# Substitutions in a minibinder against a DUF721 domain-containing protein

The binder covers a surface made of helices and a short connecting loop, where exposed hydrophobic side chains lie among charged ones. This surface belongs to the target, a DUF721 domain-containing protein from Candidatus Curtissbacteria.

Target sequence: MFTRIGSILKTTPGGRRNSGSFLALQVRQAAKGILDKILNDYPEDFAKKVKVKTFKGGVLTVVAPQLMSAELHMRSSGLKKDINKVLGNKLVNGIRFKSS

Starting minibinder, 79 residues: SEIEKMIRRIKRRLHKVLYMVEKIGDPKLILMAAKVLQEWFDIKEEHEKKGVSKRKVEKLAKKLKRLEKAVKKAEKKMS

Computed backbone of the complex, before any changes:
């Protein structure tokens, strides 16, 4: 068994993880990185209201103002592809947009 | 360049109207605004990669003008 790195990474590939919280965090961080590029072209007051809320059952949930939710929904296929490319795996199967 | 200035000016105009669209909350206006914004993103990306014609940017400006008029009418009714 490897040292401290091995103990920090106690999850195995394909093994059980507690609630999948580590995976959900990775997906949400990748999503935030992709979204930030788009949000740079929105007014700051709108951009700050965008939250990557949850990732569960292959579905990423994003909360945003009503107009932003509509525009982001129109590009959701491209967003999904970009997020999965950053992750190196097809982990995101759908994106749900909720109005804040 | 002149085209880049036009793209930035459209963005500034669009941002001003977005606040009113969100406040009004009319689904028809929201859809109009989302489409104009999506086209703006498409034009920005195309220009960064290979350039866009002035005519294409002018067409977007006309769509923005229609949105601005629709928003002003809706804002007047809210008063």
């Amino acid at each position: 068994m490897f040292t401290r790195i091995g103990s920090i990474l106690k999850t195995t590939p394909g093994g059980r993880r507690n609630s999948g919280s580590f995976l959900a965090l990775q997906v949400r961080q990748a999503a935030k990185g992709i979204l930030d590029k788009i949000l740079n072209d929105y007014p700051e007051d709108f951009a700050k209201k965008v939250k990557v809320k949850t990732f569960k059952g292959g579905v990423l949930t994003v909360v945003a103002p009503q107009l932003m939710s509509a525009e982001l929904h129109m590009r959701s296929s491209g967003l999904k592809k970009d997020i999965n490319k950053v992750l190196g795996n097809k982990l995101v199967n759908g994106i749900r947009f909720k109005s804040s | 360049s002149e085209i880049e200035k036009m793209i930035r000016r459209i963005k500034r105009r669009l941002h001003k109207v977005l606040y009113m669209v969100e406040k009004i909350g009319d689904p028809k206006l929201i859809l109009m605004a989302a489409k104009v914004l999506q086209e703006w993103f498409d034009i920005k990306e195309e220009h960064e990669k290979k350039g866009v014609s002035k005519r294409k940017v002018e067409k977007l400006a006309k769509k923005l003008k229609r949105l601005e008029k629709a928003v002003k009418k809706a804002e007047k009714k809210m008063s």

The binder's first helix runs past target Asp41, Tyr42, Pro43 and Phe46 toward Leu67. Its second helix covers the target stretch from Gln66 to Arg75 and also reaches Asp41, which forms salt bridges with binder Lys11 and Lys44.

Every structure and effect reported here comes from computational prediction, with nothing measured. Each candidate is built on the current lead, the best design so far, and compared with it.

## 1. E2R, E22S and F41H

The predicted verdict on E2R, E22S and F41H is greatly reduced binding. The candidate cannot be placed reliably on the target, so its contacts are unknown. In the lead, binder Glu22 hydrogen-bonds to the backbone of target Gln66 and Leu67, binder Phe41 sits among target Ile38, Asp41, Tyr42, Glu71 and Arg75, and binder Glu2 has no lasting contact. No single substitution can be blamed, and the starting design stays.

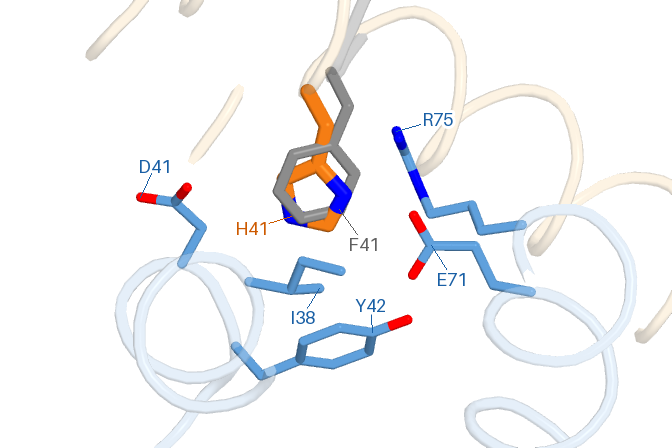
F41H beside target Ile38, Asp41, Tyr42, Glu71 and Arg75, with the old side chain gray, the new one orange and target residues blue. Throughout, dashed lines are the polar contacts of just the one model drawn; the text follows the consensus of the predictions, so the two can differ.

## 2. L18M and E22S

The flag on L18M with E22S is a predicted affinity gain. In the first helix, binder Leu18 reaches only target Leu67, whereas Met18 also meets Tyr42, Pro43 and Phe46. Binder Ser22 gives up the glutamate's hydrogen bonds but stays against target Phe46, and binder Tyr19 gains a hydrogen bond to target Asp45. The flexible methionine may cover this hydrophobic patch better, though neither substitution is tested alone. Both are carried forward.

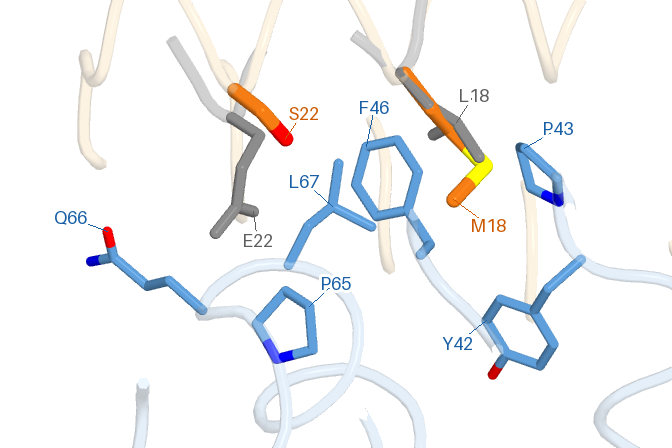
E22S and L18M with target Tyr42, Pro43, Phe46, Pro65, Gln66 and Leu67.

## 3. Q38S

Variant Q38S behaves as an improved binder in the prediction. Binder Gln38, in the second helix, rests on target Met74, while serine only grazes Glu71 and Met74. Less contact does not by itself explain a gain, but a small side chain may let the helix settle more comfortably. This candidate becomes the current lead.

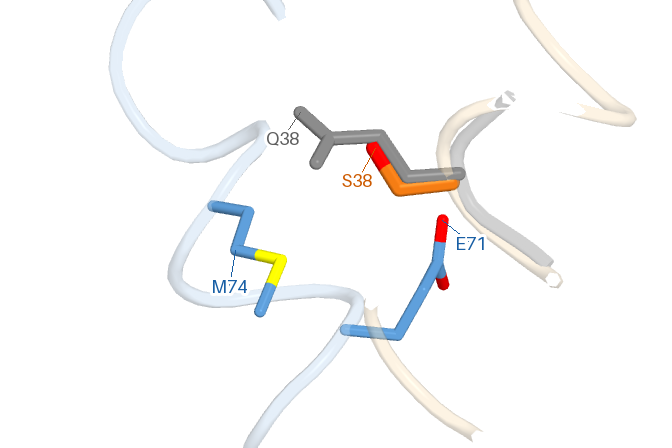
Q38S beside target Glu71 and Met74.

## 4. H15Q

In the H15Q variant, the modelled association with the target is weaker than in the current lead. Binder Gln15 keeps the histidine's hydrogen bond to the backbone of target Asp41 and its contact with Pro43, but loses Tyr42. Binder Met18 picks up target Tyr42, and binder Phe41 picks up target Ile38. With these neighbours, the histidine ring seems to offer more than those adjustments recover. The lead is unchanged.

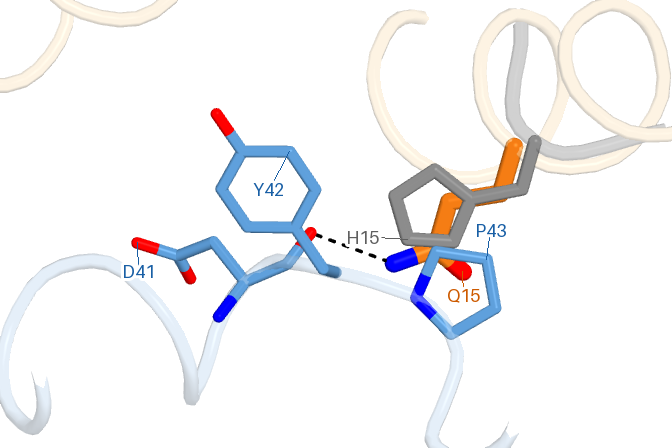
H15Q beside target Asp41, Tyr42 and Pro43.

## 5. L31M

Computed against the current lead, L31M is flat for binding. Binder Leu31, in the second helix, brushes target Met74, and methionine brushes both Ala70 and Met74. Exchanging hydrophobic side chains at the rim probably buries little extra surface. Leucine stays.

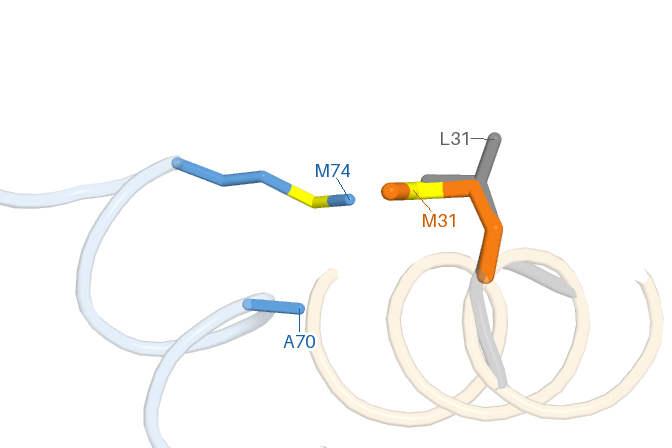
L31M near target Ala70 and Met74.

## 6. H47N and S79Q

With H47N and S79Q in place, predicted binding is about the same as for the current lead. Binder position 47 lies in the second helix and position 79 ends the chain. Neither engages the target before or after, which fits the neutral result. Neither substitution is kept.

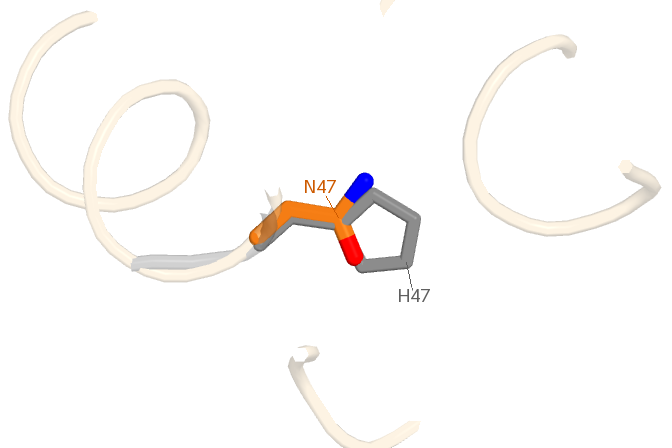
H47N, with no target residue close enough to be drawn.

## 7. K35R

The verdict on K35R is essentially unchanged binding in the model. At this position in the binder's second helix, lysine and arginine both lie against target Met74. Each offers a hydrocarbon stem with a positive tip, so they plausibly do the same job. The lead keeps Lys35.

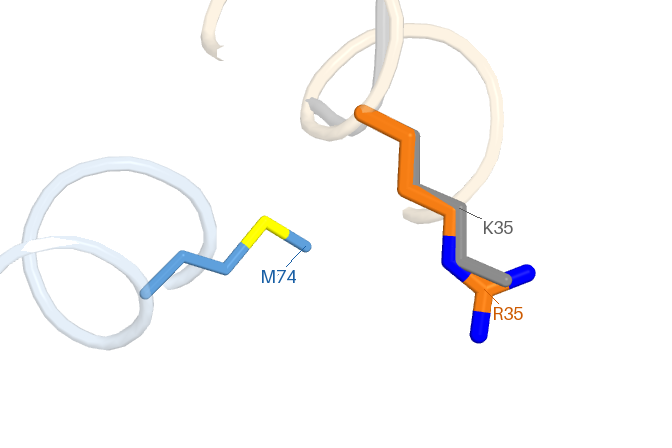
K35R beside target Met74.

## 8. H15Q, L31M and W40Y

The flag on H15Q, L31M and W40Y is a large predicted affinity loss. Binder Gln15 again lacks the contact with target Tyr42, binder Met31 sits clear of the target, and binder Val21 leaves target Leu67. Binder Tyr40 lies against target Asp41, as the tryptophan does. Because H15Q alone costs less and L31M alone is neutral, suspicion falls on W40Y, although this candidate does not isolate it. All three are dropped.

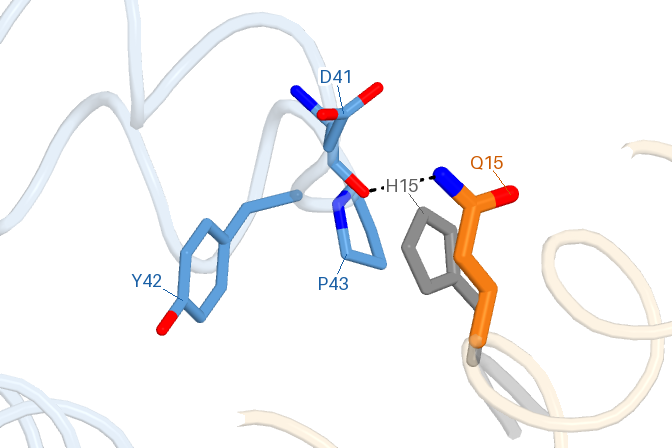
H15Q with target Asp41, Tyr42 and Pro43.

## 9. W40Y

Variant W40Y is predicted to behave as a severely compromised binder. Binder Trp40, in the second helix, presses against target Asp41, while tyrosine here makes only glancing contact. This substitution is therefore enough for a large loss. The phenol's shape or polar hydroxyl may fit poorly beside the aspartate, but the modest contact change does not fully explain the effect. Trp40 remains in the lead.

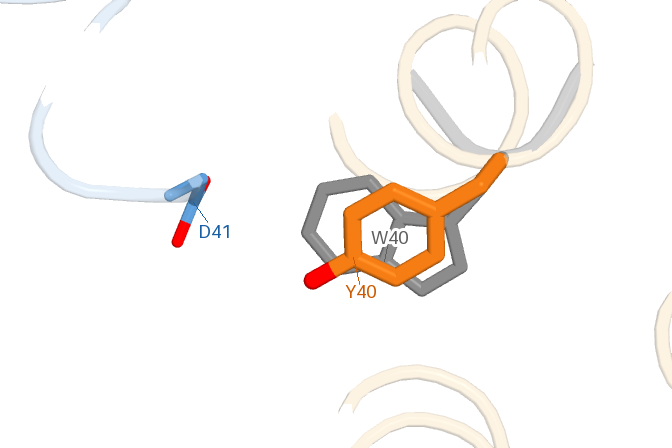
W40Y beside target Asp41.

## 10. H15W, M18L and A61D

In the variant with H15W, M18L and A61D, predicted binding is far weaker than in the current lead. Binder Trp15 preserves the histidine's contacts and adds packing against target Asp41. Binder Leu18 keeps target Leu67 but loses Pro43 and Phe46. Binder position 61, in the third helix, stays out of the interface. The shorter reach of leucine is a plausible cost, though a bulky tryptophan or a helix-weakening aspartate could also contribute. The lead stands.

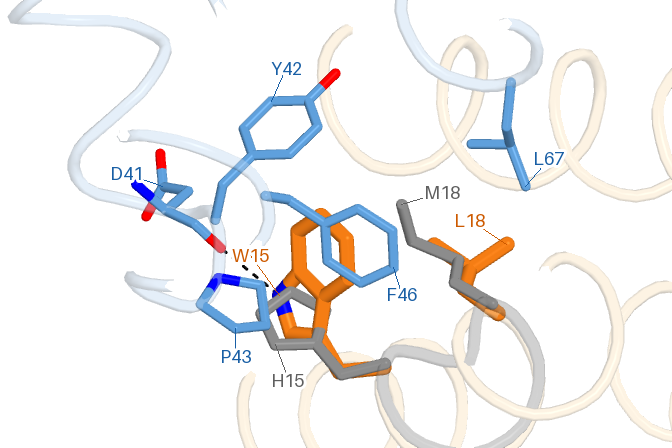
H15W and M18L with target Asp41, Tyr42, Pro43, Phe46 and Leu67.

## 11. H15Q, W40F and F41H

Computed against the current lead, the combination of H15Q, W40F and F41H is positive for binding. Where binder Phe41 offers only packing, His41 hydrogen-bonds to target Asp41 and Glu71 and touches Ile38. Binder Phe40 stays against target Asp41, and binder Gln15 keeps the hydrogen bond to that residue's backbone. Binder Met18 adds target Tyr42 and Met68, while binder Leu37 shifts from target Tyr42 to Leu67.

A polar ring plausibly suits the space between two carboxylates. Still, H15Q is unfavorable alone and F41H also appears in candidate 1, so the gain seems to depend on context. All three substitutions enter the lead together.

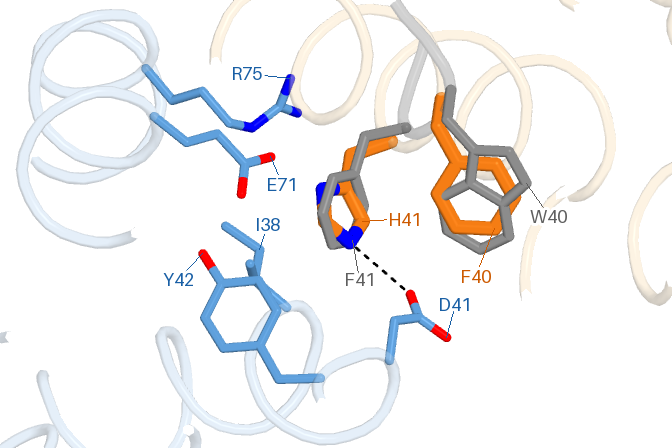
F41H and W40F with target Ile38, Asp41, Tyr42, Glu71 and Arg75.

## 12. Q15H and H41F

With Q15H and H41F in place, binding is expected to be far weaker than for the current lead. Binder His15 recovers target Tyr42, but binder Phe41 cannot make the side-chain hydrogen bonds to target Asp41 and Glu71. A backbone hydrogen bond between binder Ser38 and target Glu71 also disappears. Binder Phe40 is still present, so W40F alone does not appear to account for the preceding gain. Neither reversion is kept.

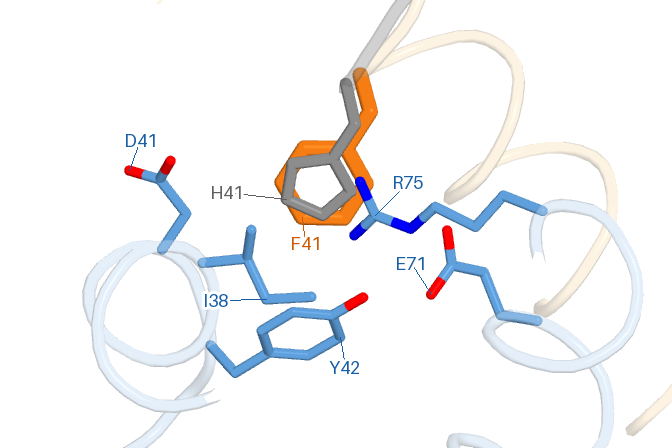
H41F among target Ile38, Asp41, Tyr42, Glu71 and Arg75.

## 13. A34V and H41G

The computed verdict on A34V with H41G is sharply reduced binding. No dependable arrangement of the complex emerges. In the lead, binder Ala34 fits against target Ala70, Glu71 and Met74, where a branched valine might be crowded. Glycine at binder position 41 removes the hydrogen-bonding ring and may loosen the helix. Either could matter, and both are discarded.

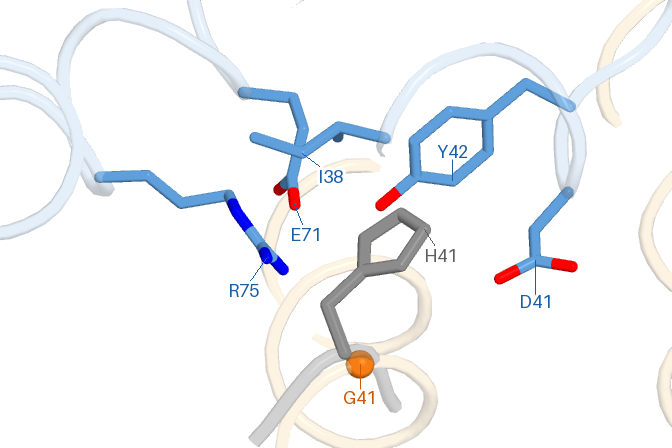
H41G with target Ile38, Asp41, Tyr42, Glu71 and Arg75.

## 14. K23E, I24V and L31M

The flag on K23E, I24V and L31M is little or no change in predicted affinity. Binder positions 23 and 24, in the first helix, have no persistent target contact in either form, which may be why even a charge reversal is tolerated. Binder Met31 again only skims target Ala70 and Met74. The current lead is retained.

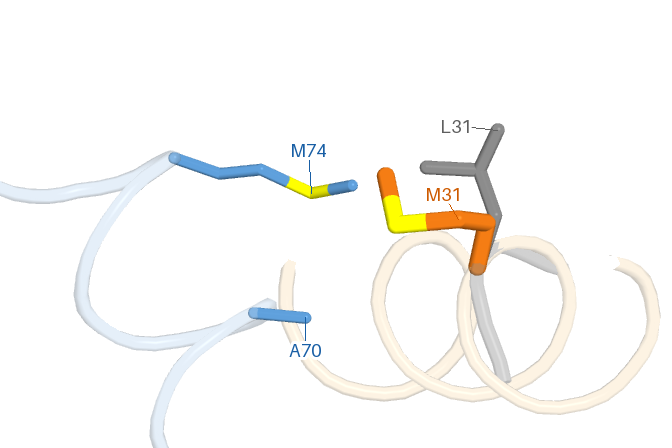
L31M beside target Ala70 and Met74.

## 15. Y19M, S22I and K44Y

The variant with Y19M, S22I and K44Y behaves as a much poorer binder in the model. Its placement is too uncertain to assign contacts. The substitutions remove the hydroxyl of binder Tyr19, a hydrogen-bond partner of target Asp45, and the charge of binder Lys44, which pairs with target Asp41. Binder Ile22 also adds bulk near target Phe46. These possible costs cannot be separated, and none of the three is kept.

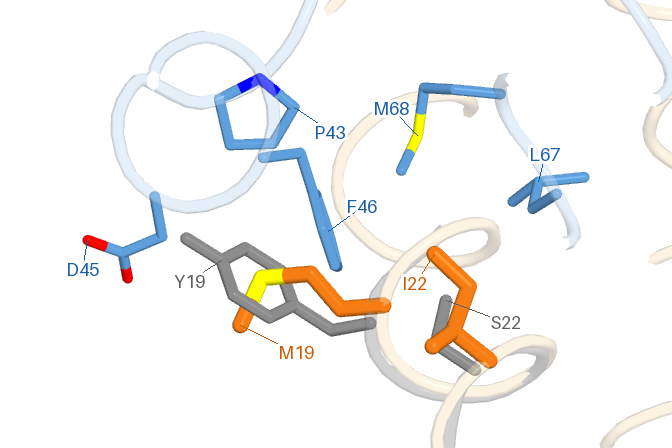
S22I and Y19M laid onto the earlier design's pose, with target Pro43, Asp45, Phe46, Leu67 and Met68.

## 16. K35P

In the K35P variant, the predicted hold on the target is weaker than in the current lead. Proline touches target Met74 as lysine does, but binder Ala34 loses that residue and binder His41 loses its hydrogen bond to target Asp41. Proline lacks the backbone amide hydrogen that a helix uses, so distortion of the second helix is a reasonable inference. Lys35 stays in the lead.

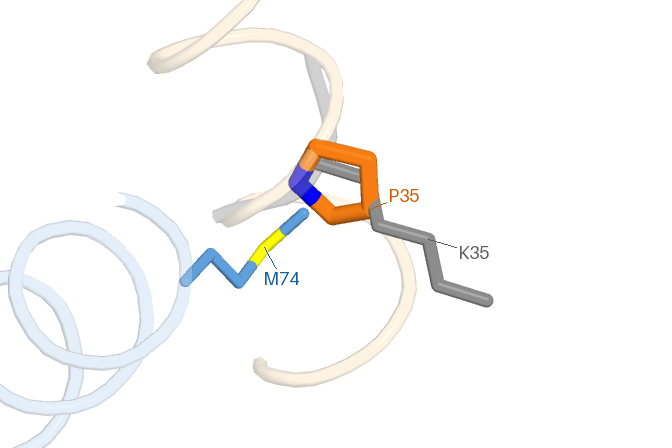
K35P beside target Met74.

## 17. L37M, S38N and K44Q

Computed against the current lead, the set of L37M, S38N and K44Q is negative for binding. Binder Met37 adds target Tyr42 to the leucine's contacts with Leu67 and Glu71. Binder Asn38 keeps the serine's hydrogen bonds with target Glu71 and Arg75, but leans on Met74 instead of Arg75. Binder Gln44 loses the salt bridge and scarcely reaches target Asp41. The missing charge pair is a likely cost, though added bulk at the other two positions may share the blame. The lead is unchanged.

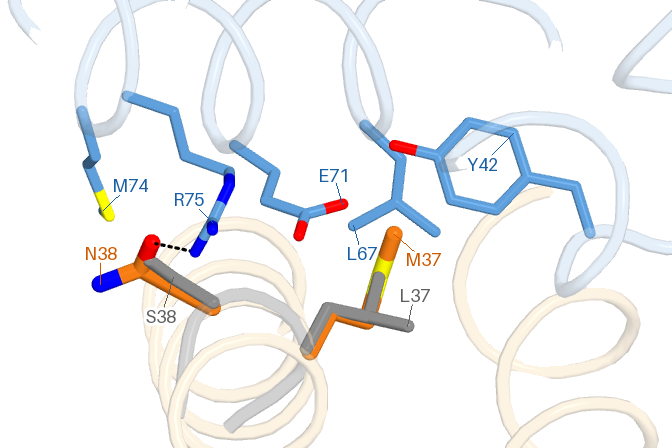
S38N and L37M with target Tyr42, Leu67, Glu71, Met74 and Arg75.

## 18. H41M

With H41M in place, modelled binding is far weaker than for the current lead. Binder Met41 fills the space among target Ile38, Asp41, Tyr42 and Arg75, but the hydrogen bonds to Asp41 and Glu71 are gone. Binder Met18, Ala34 and Leu37 also lose target Met68, Met74 and Leu67, respectively. This single substitution suggests that hydrophobic filling cannot replace the histidine's polar contacts. The lead keeps His41.

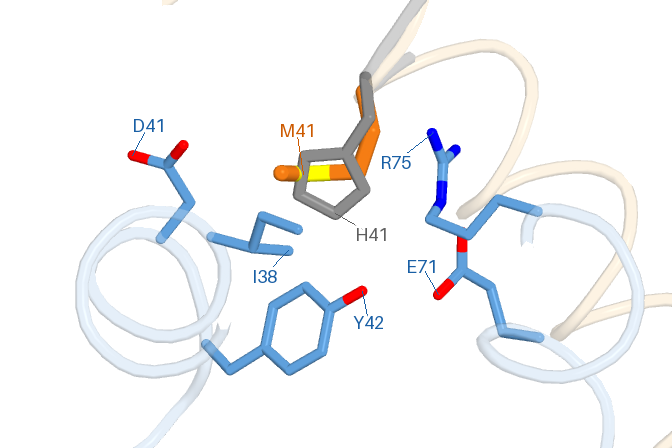
H41M among target Ile38, Asp41, Tyr42, Glu71 and Arg75.

## 19. I30Y and A33V

The predicted verdict on I30Y with A33V is greatly reduced binding. Binder Tyr30 meets target Gln66 and Leu67 as isoleucine does, and binder Val33 bears on Leu67, which alanine only grazes. Further along, binder Ala34 loses target Met74 and binder Leu37 loses target Leu67. The larger side chains may wedge the second helix out of position, though their separate effects are unknown. Neither is adopted.

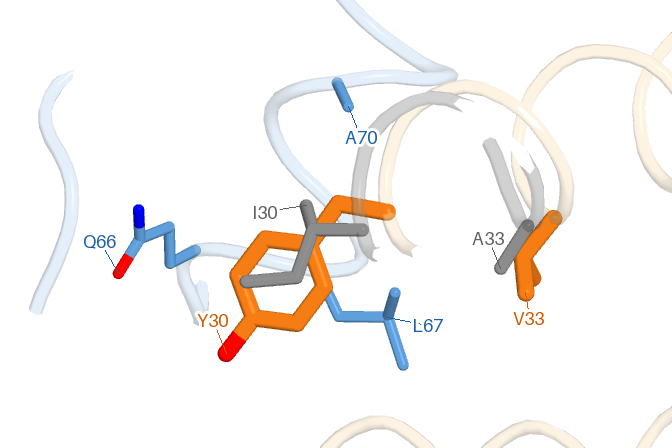
I30Y and A33V with target Gln66, Leu67 and Ala70.

## The final design

The best design overall is candidate 11, which carries H15Q, L18M, E22S, Q38S, W40F and F41H. It is predicted to bind far better than the starting design, and its interface is modelled with confidence.

Final sequence: SEIEKMIRRIKRRLQKVMYMVSKIGDPKLILMAAKVLSEFHDIKEEHEKKGVSKRKVEKLAKKLKRLEKAVKKAEKKMS

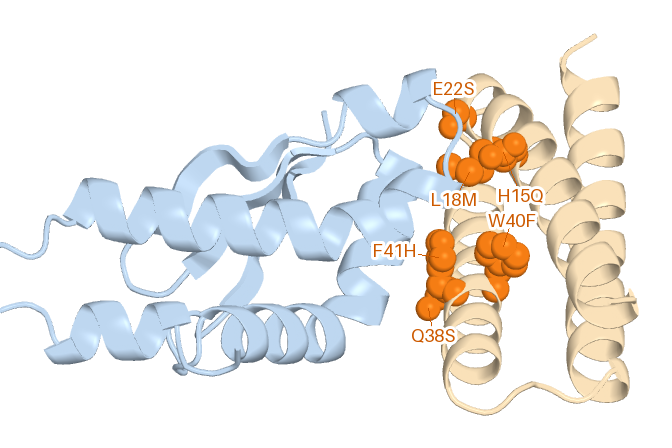
The whole final complex, with the target pale blue, the binder pale orange and the side chains that differ from the start as orange spheres.

## What this target wants from a binder

The predictions favor polar partners for target Asp41 and Glu71. Histidine at binder position 41 hydrogen-bonds to both, and is favored in the company of binder Gln15 and Phe40. Binder Lys11 and Lys44 supply positive charge around target Asp41. Binder Asp42 and Glu45 pair with target Arg75, although no candidate isolates any of these salt bridges.

Across the target's hydrophobic patch of Tyr42, Pro43, Phe46, Leu67 and Met68, the favored arrangement is a flexible methionine at binder position 18 with a small serine at 22, alongside Tyr19, which hydrogen-bonds to target Asp45. On the binder's second helix, serine is preferred to glutamine at 38, and Ile30, Ala34 and Leu37 provide compact nonpolar packing.

The predictions disfavor tyrosine at binder position 40, methionine at 41 and proline at 35. Extra bulk at 30, 33 and 34 also looks risky, though that evidence comes only from combined substitutions. The changes tried at binder positions 23, 24, 31, 47 and 79, at the rim or outside the interface, make little difference to predicted binding.